# Recognising a HicA family toxin with a minibinder

A surface that mixes hydrocarbon with charge poses a problem for any partner: covering the nonpolar groups also takes water away from their charged neighbours. The target here, a type II toxin-antitoxin system HicA family toxin from Xanthomonadales, presents such a site. Leucines share a helix with arginine, lysine and aspartate, beside a sheet and polar loops. The binder is an 84-residue miniprotein. All structures and binding effects described here are predicted in silico, not measured.

Target sequence: MVRERPVTDREFKAVLKALGFVGRPQKGTSHELWVCGEGKDYRRVTVDAHHAPYHRQLLKLMLHDAGLSKDQFFRLLDRL

Starting binder: HLKPEIKKAALKLIAYQLKNGLGQLGSQQMENGDTAYFSLDPDEEKNEVTVRRVVADNRTFEAEMEGDNIELEEIPDDDDEENQ

Computed backbone of the complex, before any changes:
Amino acid sequence: MVRERPVTDREFKAVLKALGFVGRPQKGTSHELWVCGEGKDYRRVTVDAHHAPYHRQLLKLMLHDAGLSKDQFFRLLDRL
Amino acid sequence: HLKPEIKKAALKLIAYQLKNGLGQLGSQQMENGDTAYFSLDPDEEKNEVTVRRVVADNRTFEAEMEGDNIELEEIPDDDDEENQ
């Protein structure tokens, strides 16, 4: 059983990077667009430091956008 | 019951973003006191934003918008802790 905990923007981005997402920060805003894949496999996730740390519901939303289960996410995070 | 709350919150968030700046992520307190979390699709060229996904009351919804009409379809929960 993977124990859920609040996740920082830095932690979330570290997992995205490990999965091959590429981030593009935008000037004049705190959010960053992270993308991976093409066509039907395209995934995009917005990471915004103002919403960090990411708790259960927000984290669930972000994980759906990234195509990750909670278990996959925390396993990867624990290895970093 | 939850869908009307989400739809009202979504429209409030969209109005806020149209006035204050478009974003891809947002949150809005619902009238029931709980907070809904939104994944959004901004279109800067058209100055529009639509809702993609919502999490509210630990439930996940896919959204489809047509003007001010928001259709919500609940997605099965894939939270591993709840399924063990």
């Amino acid at each position: 059983m993977v124990r859920e905990r609040p996740v920082t923007d830095r932690e979330f981005k570290a997992v995205l990077k490990a999965l091959g997402f590429v981030g593009r920060p935008q000037k004049g805003t705190s959010h960053e667009l992270w993308v991976c894949g093409e066509g039907k496999d395209y995934r995009r996730v917005t990471v915004d430091a103002h919403h960090a740390p990411y708790h259960r519901q927000l984290l669930k939303l972000m994980l759906h956008d990234a195509g990750l289960s909670k278990d996959q996410f925390f396993r990867l995070l624990d290895r970093l | 019951h939850l869908k009307p709350e989400i739809k009202k919150a979504a429209l409030k968030l969209i109005a806020y973003q149209l006035k204050n700046g478009l974003g891809q992520l947002g949150s809005q307190q619902m009238e029931n006191g709980d907070t809904a979390y939104f994944s959004l699709d901004p279109d800067e060229e058209k100055n529009e934003v639509t809702v993609r996904r919502v999490v509210a009351d630990n439930r996940t919804f896919e959204a489809e918008m047509e003007g001010d009409n928001i259709e919500l379809e609940e997605i099965p929960d894939d939270d591993d802790e709840e399924n063990q």

Each variant is made from, and compared with, the best design so far, called the template. Mutations are always in the binder.

## Y37V and R52Y

The Y37V/R52Y variant is predicted to be a much worse binder than the template, and it has no reliable bound structure. In the template, Tyr37 on the second strand lies against the target's Gln57 and Leu58, while Arg52 on the third forms a salt bridge with the target's Asp65. Valine has less reach and tyrosine lacks the charge, so either mutation could be responsible.

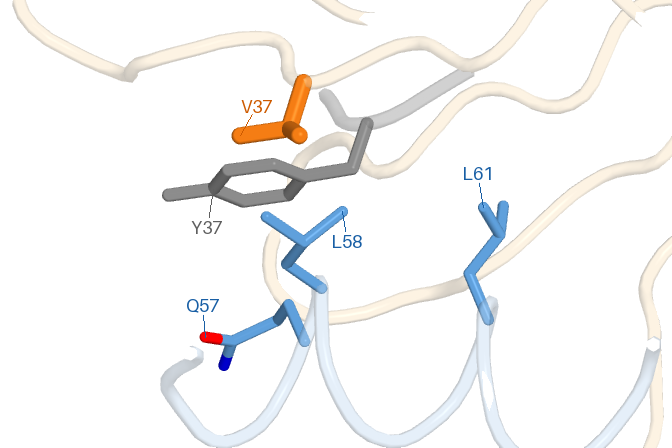
Y37V beside the target's Gln57, Leu58 and Leu61, with the old side chain gray, the new one orange and target residues blue. Dashes in these pictures mark polar contacts in a single prediction; the text counts only contacts that most of the models share.

## L40D

In silico, L40D should lower affinity for the target. Leu40, on the second strand, only grazes the target's Arg44, and the variant cannot be placed with certainty. So marginal a contact explains little. Aspartate is poorly suited to β-strands and may disturb the binder's own sheet.

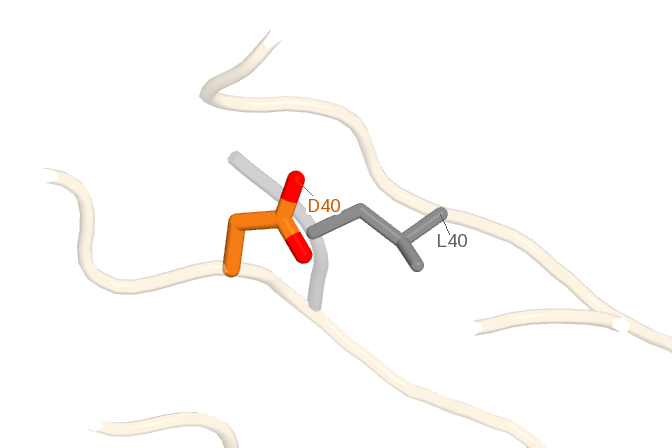
L40D, with no target residue near enough to be drawn.

## S27D and F38V

S27D with F38V produces far looser predicted binding than the template, with no dependable placement. Ser27 on the first strand just reaches the target's His51, and Phe38 on the second brushes its Leu61. The added charge or the lost aromatic bulk may matter, but these faint contacts do not account for the effect.

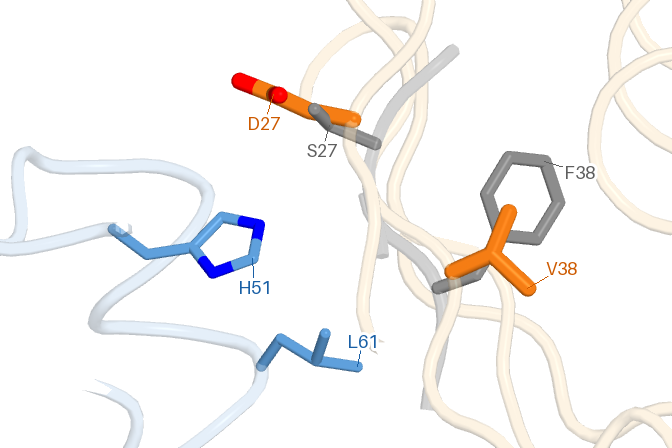
S27D and F38V, laid onto the template's pose, with the target's His51 and Leu61.

## F38W and R53E

The F38W/R53E variant is computed to bind the target less well than the template, and its position is uncertain. Arg53, on the third strand, rests against the target's His64 and pairs with its Asp65. Glutamate would turn that attraction into repulsion, a plausible cause, although the larger ring at binder position 38 may also contribute.

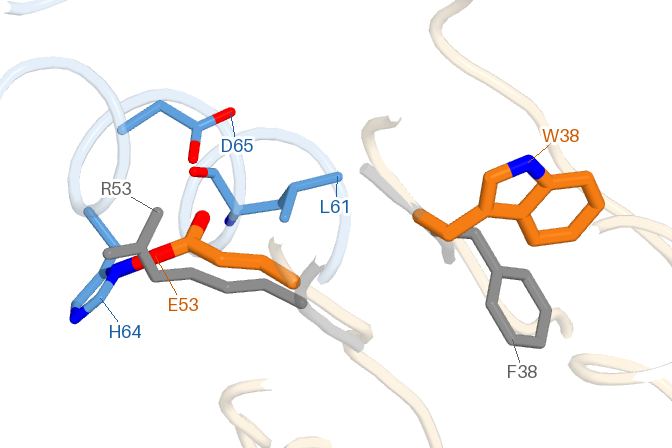
R53E and F38W near the target's Leu61, His64 and Asp65.

## N58L

In silico, N58L should sharply lower affinity, and no credible complex emerges. The binder's Asn58, in a loop, hydrogen-bonds to the target's Arg56 and Lys60, with further backbone-mediated bonds to Gln57 and Lys60. Leucine is similar in size but its side chain cannot accept hydrogen bonds, which probably leaves the positive groups without a partner.

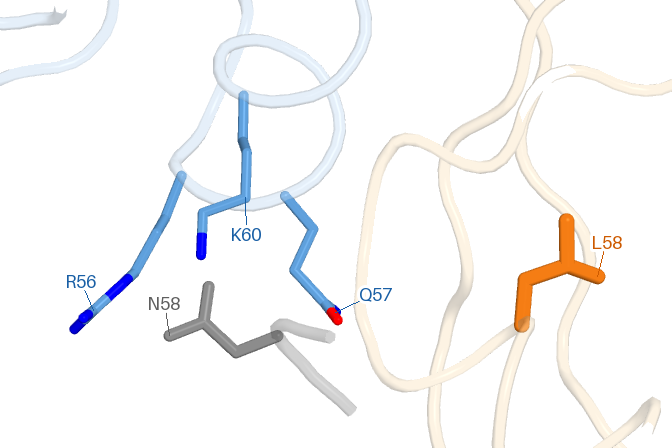
N58L, laid onto the template's pose, with the target's Arg56, Gln57 and Lys60.

## Q84Y

Q84Y produces predicted binding about equivalent to the template's. The binder's C-terminal Gln84 has no lasting contact with the target. Tyrosine skims the target's Arg56, while the hydrogen bond from binder Asn58 to that arginine disappears. A glancing contact from a probably mobile tail seems to add little, and the template stands.

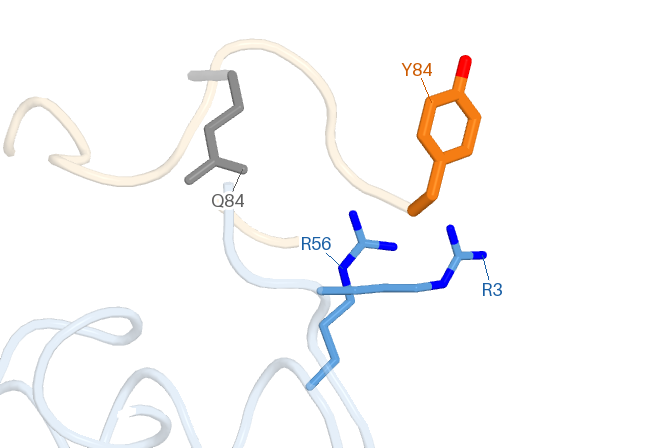
Q84Y near the target's Arg3 and Arg56, with the old binder laid onto the new pose.

## N58V

The N58V variant is predicted to be a far poorer binder than the template, with no trustworthy pose. Like leucine, valine offers no polar group to the target's Arg56 and Lys60, and its branching may also strain the loop. The similar result with two hydrocarbons of different shape suggests that polarity matters here.

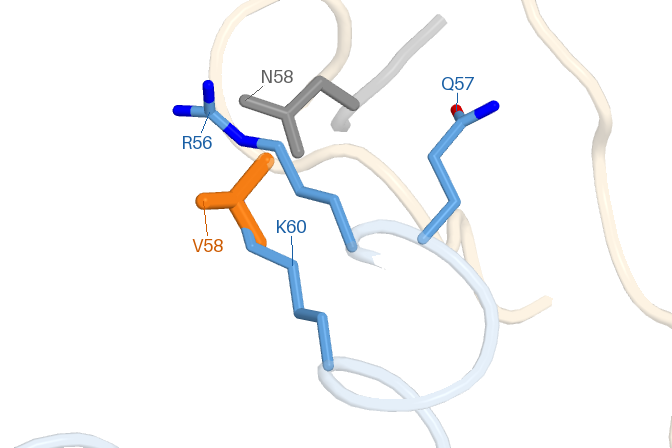
N58V, laid onto the template's pose, with the target's Arg56, Gln57 and Lys60.

## L25V and R53A

In silico, L25V with R53A should greatly reduce affinity, leaving the binding mode unresolved. Leu25, on the first strand, touches the target's Thr46 and Leu58, and valine shortens its reach. Alanine removes the side chain that engages the target's His64 and Asp65. This variant cannot separate the two effects.

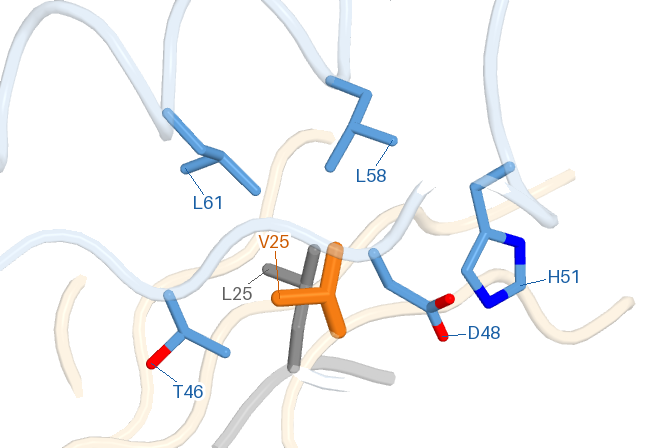
L25V among the target's Thr46, Asp48, His51, Leu58 and Leu61.

## Y37E and D41F

Y37E with D41F produces much looser predicted binding and no convincing docked structure. Glutamate puts a charge where the binder's tyrosine covers the target's Leu58. Phenylalanine, farther along the second strand, removes the carboxylate that pairs Asp41 with the target's Arg44. Both are chemically unfavorable exchanges, and their shares are unknown.

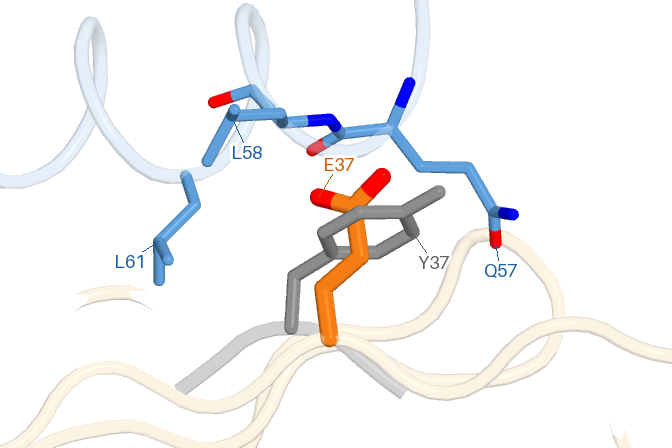
Y37E, laid onto the template's pose, with the target's Gln57, Leu58 and Leu61.

## L25S

The L25S variant is computed to be about as good a binder as the template, which is retained. Serine keeps the contact with the target's Thr46 but loses Leu58. Elsewhere, binder Leu40 gains a backbone hydrogen bond with the target's Arg44, binder Arg53 meets Leu61, and binder Asp78 meets Ser69. These may compensate. Tolerance of so small a residue makes R53A the likelier cause of the L25V/R53A result.

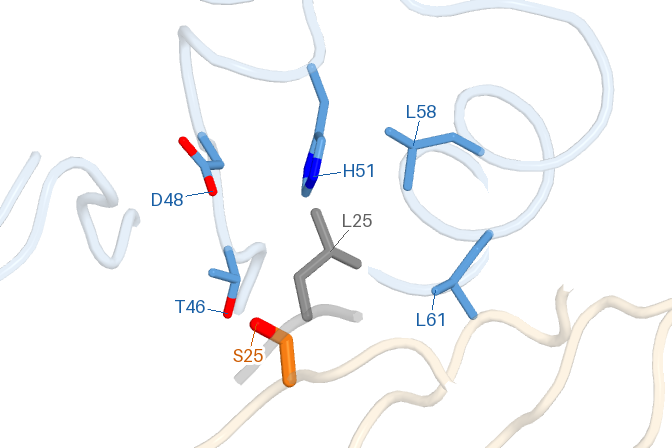
L25S among the target's Thr46, Asp48, His51, Leu58 and Leu61.

## T60V

In silico, T60V should raise affinity for the target, and the variant becomes the template. The binder's Thr60, on the fourth strand, lies against the target's His64. Valine keeps the branched shape, replaces hydroxyl with methyl, and also contacts the target's Lys60, whose hydrocarbon stem plausibly suits a nonpolar neighbour. In addition, binder Asp77 settles against that lysine, binder Asp80 forms a salt bridge with it, and binder Arg53 reaches the target's Leu61.

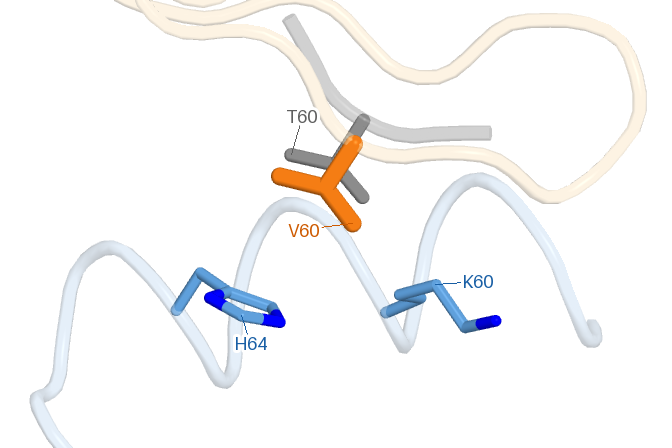
T60V beside the target's Lys60 and His64.

## Q24L

Q24L produces essentially the same predicted binding as the template, now carrying Val60, and is not kept. Gln24, on the first strand, touches and hydrogen-bonds to the target's Thr46. Leucine gives up the bond but lies against both Thr46 and the target's Gln26, apparently an even trade.

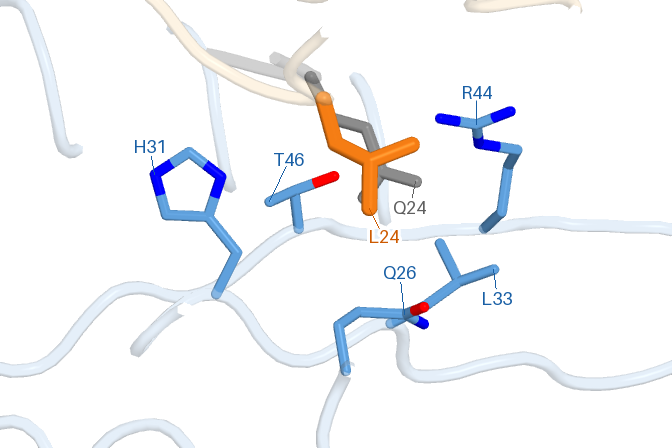
Q24L with the target's Gln26, His31, Leu33, Arg44 and Thr46.

## Q24H and N58D

The Q24H/N58D variant is expected to bind about as well as the template, so neither mutation is adopted. His24 hydrogen-bonds to the target's His31 instead of Thr46, and touches Leu33 and Thr46. Asp58 preserves the backbone bonds and forms salt bridges with the target's Arg56 and Lys60, while binder Asp77 and Asp79 lose contacts. Unlike leucine and valine, aspartate retains an acceptor oxygen, which may be why it is tolerated in this pairing.

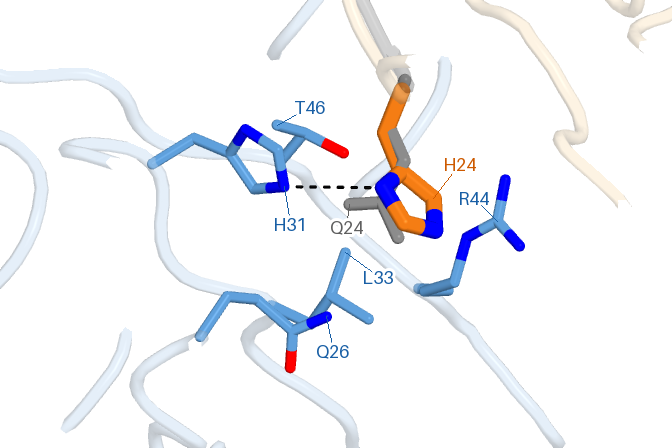
Q24H with the target's Gln26, His31, Leu33, Arg44 and Thr46.

## D77Q

In silico, D77Q should weaken affinity for the target. Asp77, in the binder's acidic tail, forms a salt bridge with the target's Lys60, whereas glutamine offers only a neutral hydrogen bond. Binder Asp79 also leaves the target's Ser69 and Lys70, and binder Asn58 no longer rests against Arg56. The charge appears to help anchor the tail.

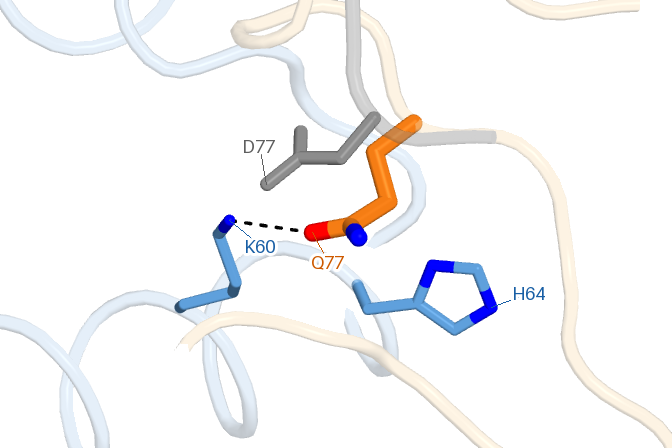
D77Q near the target's Lys60 and His64.

## Q24L and S27M

Q24L with S27M produces tighter predicted binding, and both mutations enter the template. Leu24 loses glutamine's hydrogen bond to the target's Thr46, but contacts Gln26, His31 and Thr46 and makes a backbone hydrogen bond with His31. Where Ser27 has no persistent contact, the long, flexible Met27 reaches the target's His51. Since Q24L alone is neutral on the same template, methionine probably supplies the gain, by itself or in concert with leucine.

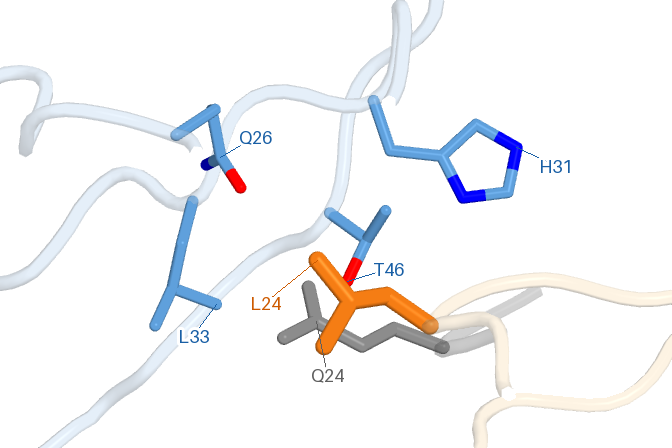
Q24L with the target's Gln26, His31, Leu33 and Thr46.

## V55I and A56Q

The V55I/A56Q variant is predicted to be a much worse binder than the template. On the third strand, Ile55 meets the same target residues as valine, namely Gln57, Lys60 and Leu61, and Gln56 remains as marginal to the target's Gln57 as alanine. Binder Asn58 loses its side-chain hydrogen bond to Lys60, while binder Arg52 gains contact with the target's Asp65. Crowding is possible, but the contacts do not explain so large a drop.

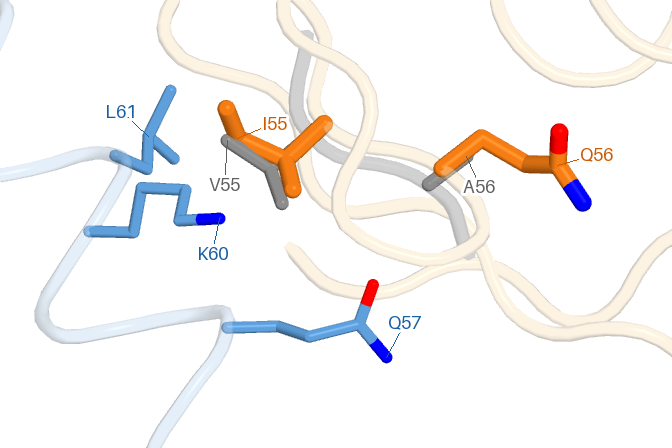
V55I and A56Q beside the target's Gln57, Lys60 and Leu61.

## L24Y

In silico, L24Y should leave affinity much as it is, and leucine stays. Tyrosine adds a hydrogen bond to the target's Gln26, a backbone bond with Thr46 and contact with Leu33, but no longer rests against His31. The new bonds may merely replace bonds to water, in keeping with the tolerance of binder position 24.

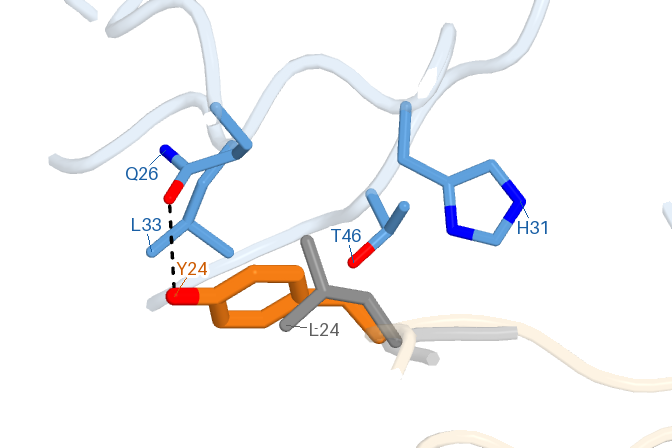
L24Y with the target's Gln26, His31, Leu33 and Thr46.

## G23H

G23H produces far tighter predicted binding and is carried forward. Gly23, in the loop before the first strand, scarcely reaches the target's His31. Histidine lies against the target's Gln26 and Leu33 and makes a backbone hydrogen bond with Gln26.

Its neighbours adjust as well. Binder Leu22 now meets the target's Gln26 and Thr29, and binder Leu25 meets His31. Binder Leu24 gives up its Thr46 contact and its backbone bond with His31, and binder Asp79 leaves Ser69. The gain plausibly comes from new contact surface and from a loop made less flexible by replacing glycine.

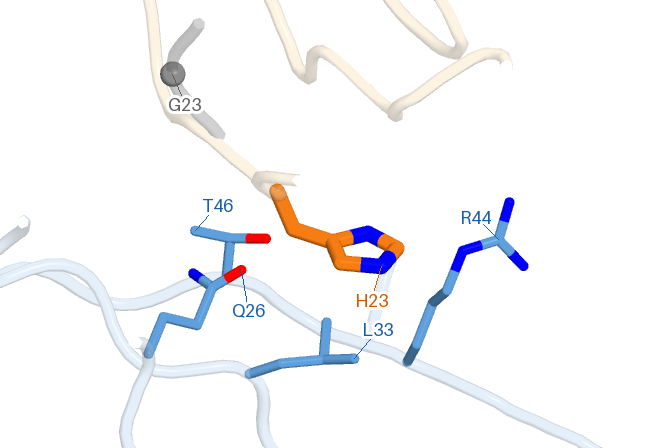
G23H with the target's Gln26, Leu33, Arg44 and Thr46, the old binder laid onto the new pose.

## The design with G23H, Q24L, S27M and T60V

The best design overall carries these four mutations. It is predicted to bind far better than the starting binder, through a confidently modelled interface.

Final binder: HLKPEIKKAALKLIAYQLKNGLHLLGMQQMENGDTAYFSLDPDEEKNEVTVRRVVADNRVFEAEMEGDNIELEEIPDDDDEENQ

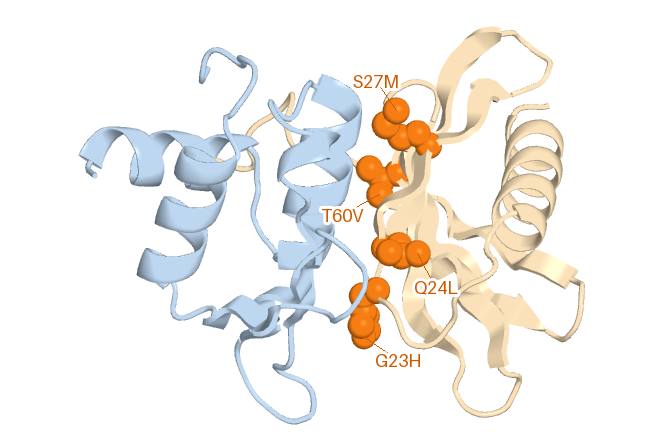
The final complex, with the target pale blue, the binder pale orange and side chains that differ from the start as orange spheres.

## What the target asks of a binder

Along the target's helix, the predictions favor nonpolar contact bordered by complementary charge. The binder's Tyr37 and Val55 cover the target's Leu58 and Leu61, and valine is preferred to threonine at binder position 60, against Lys60 and His64. Binder position 58 appears to need a hydrogen-bond acceptor, asparagine or possibly aspartate, and position 77 a negative charge. Binder Arg52 and Arg53 pair with the target's Asp65, and binder Asp41 with Arg44, although these residues, like Tyr37 and Val55, are altered only in double mutants.

Around the binder's first strand, the predictions favor histidine at position 23, against the target's Gln26 and Leu33, and probably methionine at 27, against His51. Binder positions 24, 25 and 84 tolerate some substitution with no computed benefit.

The models argue against leucine or valine at binder position 58, aspartate at 40, and glutamine at 77. With less certainty about the individual mutations, they also discourage removing the charges facing the target's Asp65 and Arg44, replacing binder Tyr37 or Phe38, and enlarging binder positions 55 and 56 together.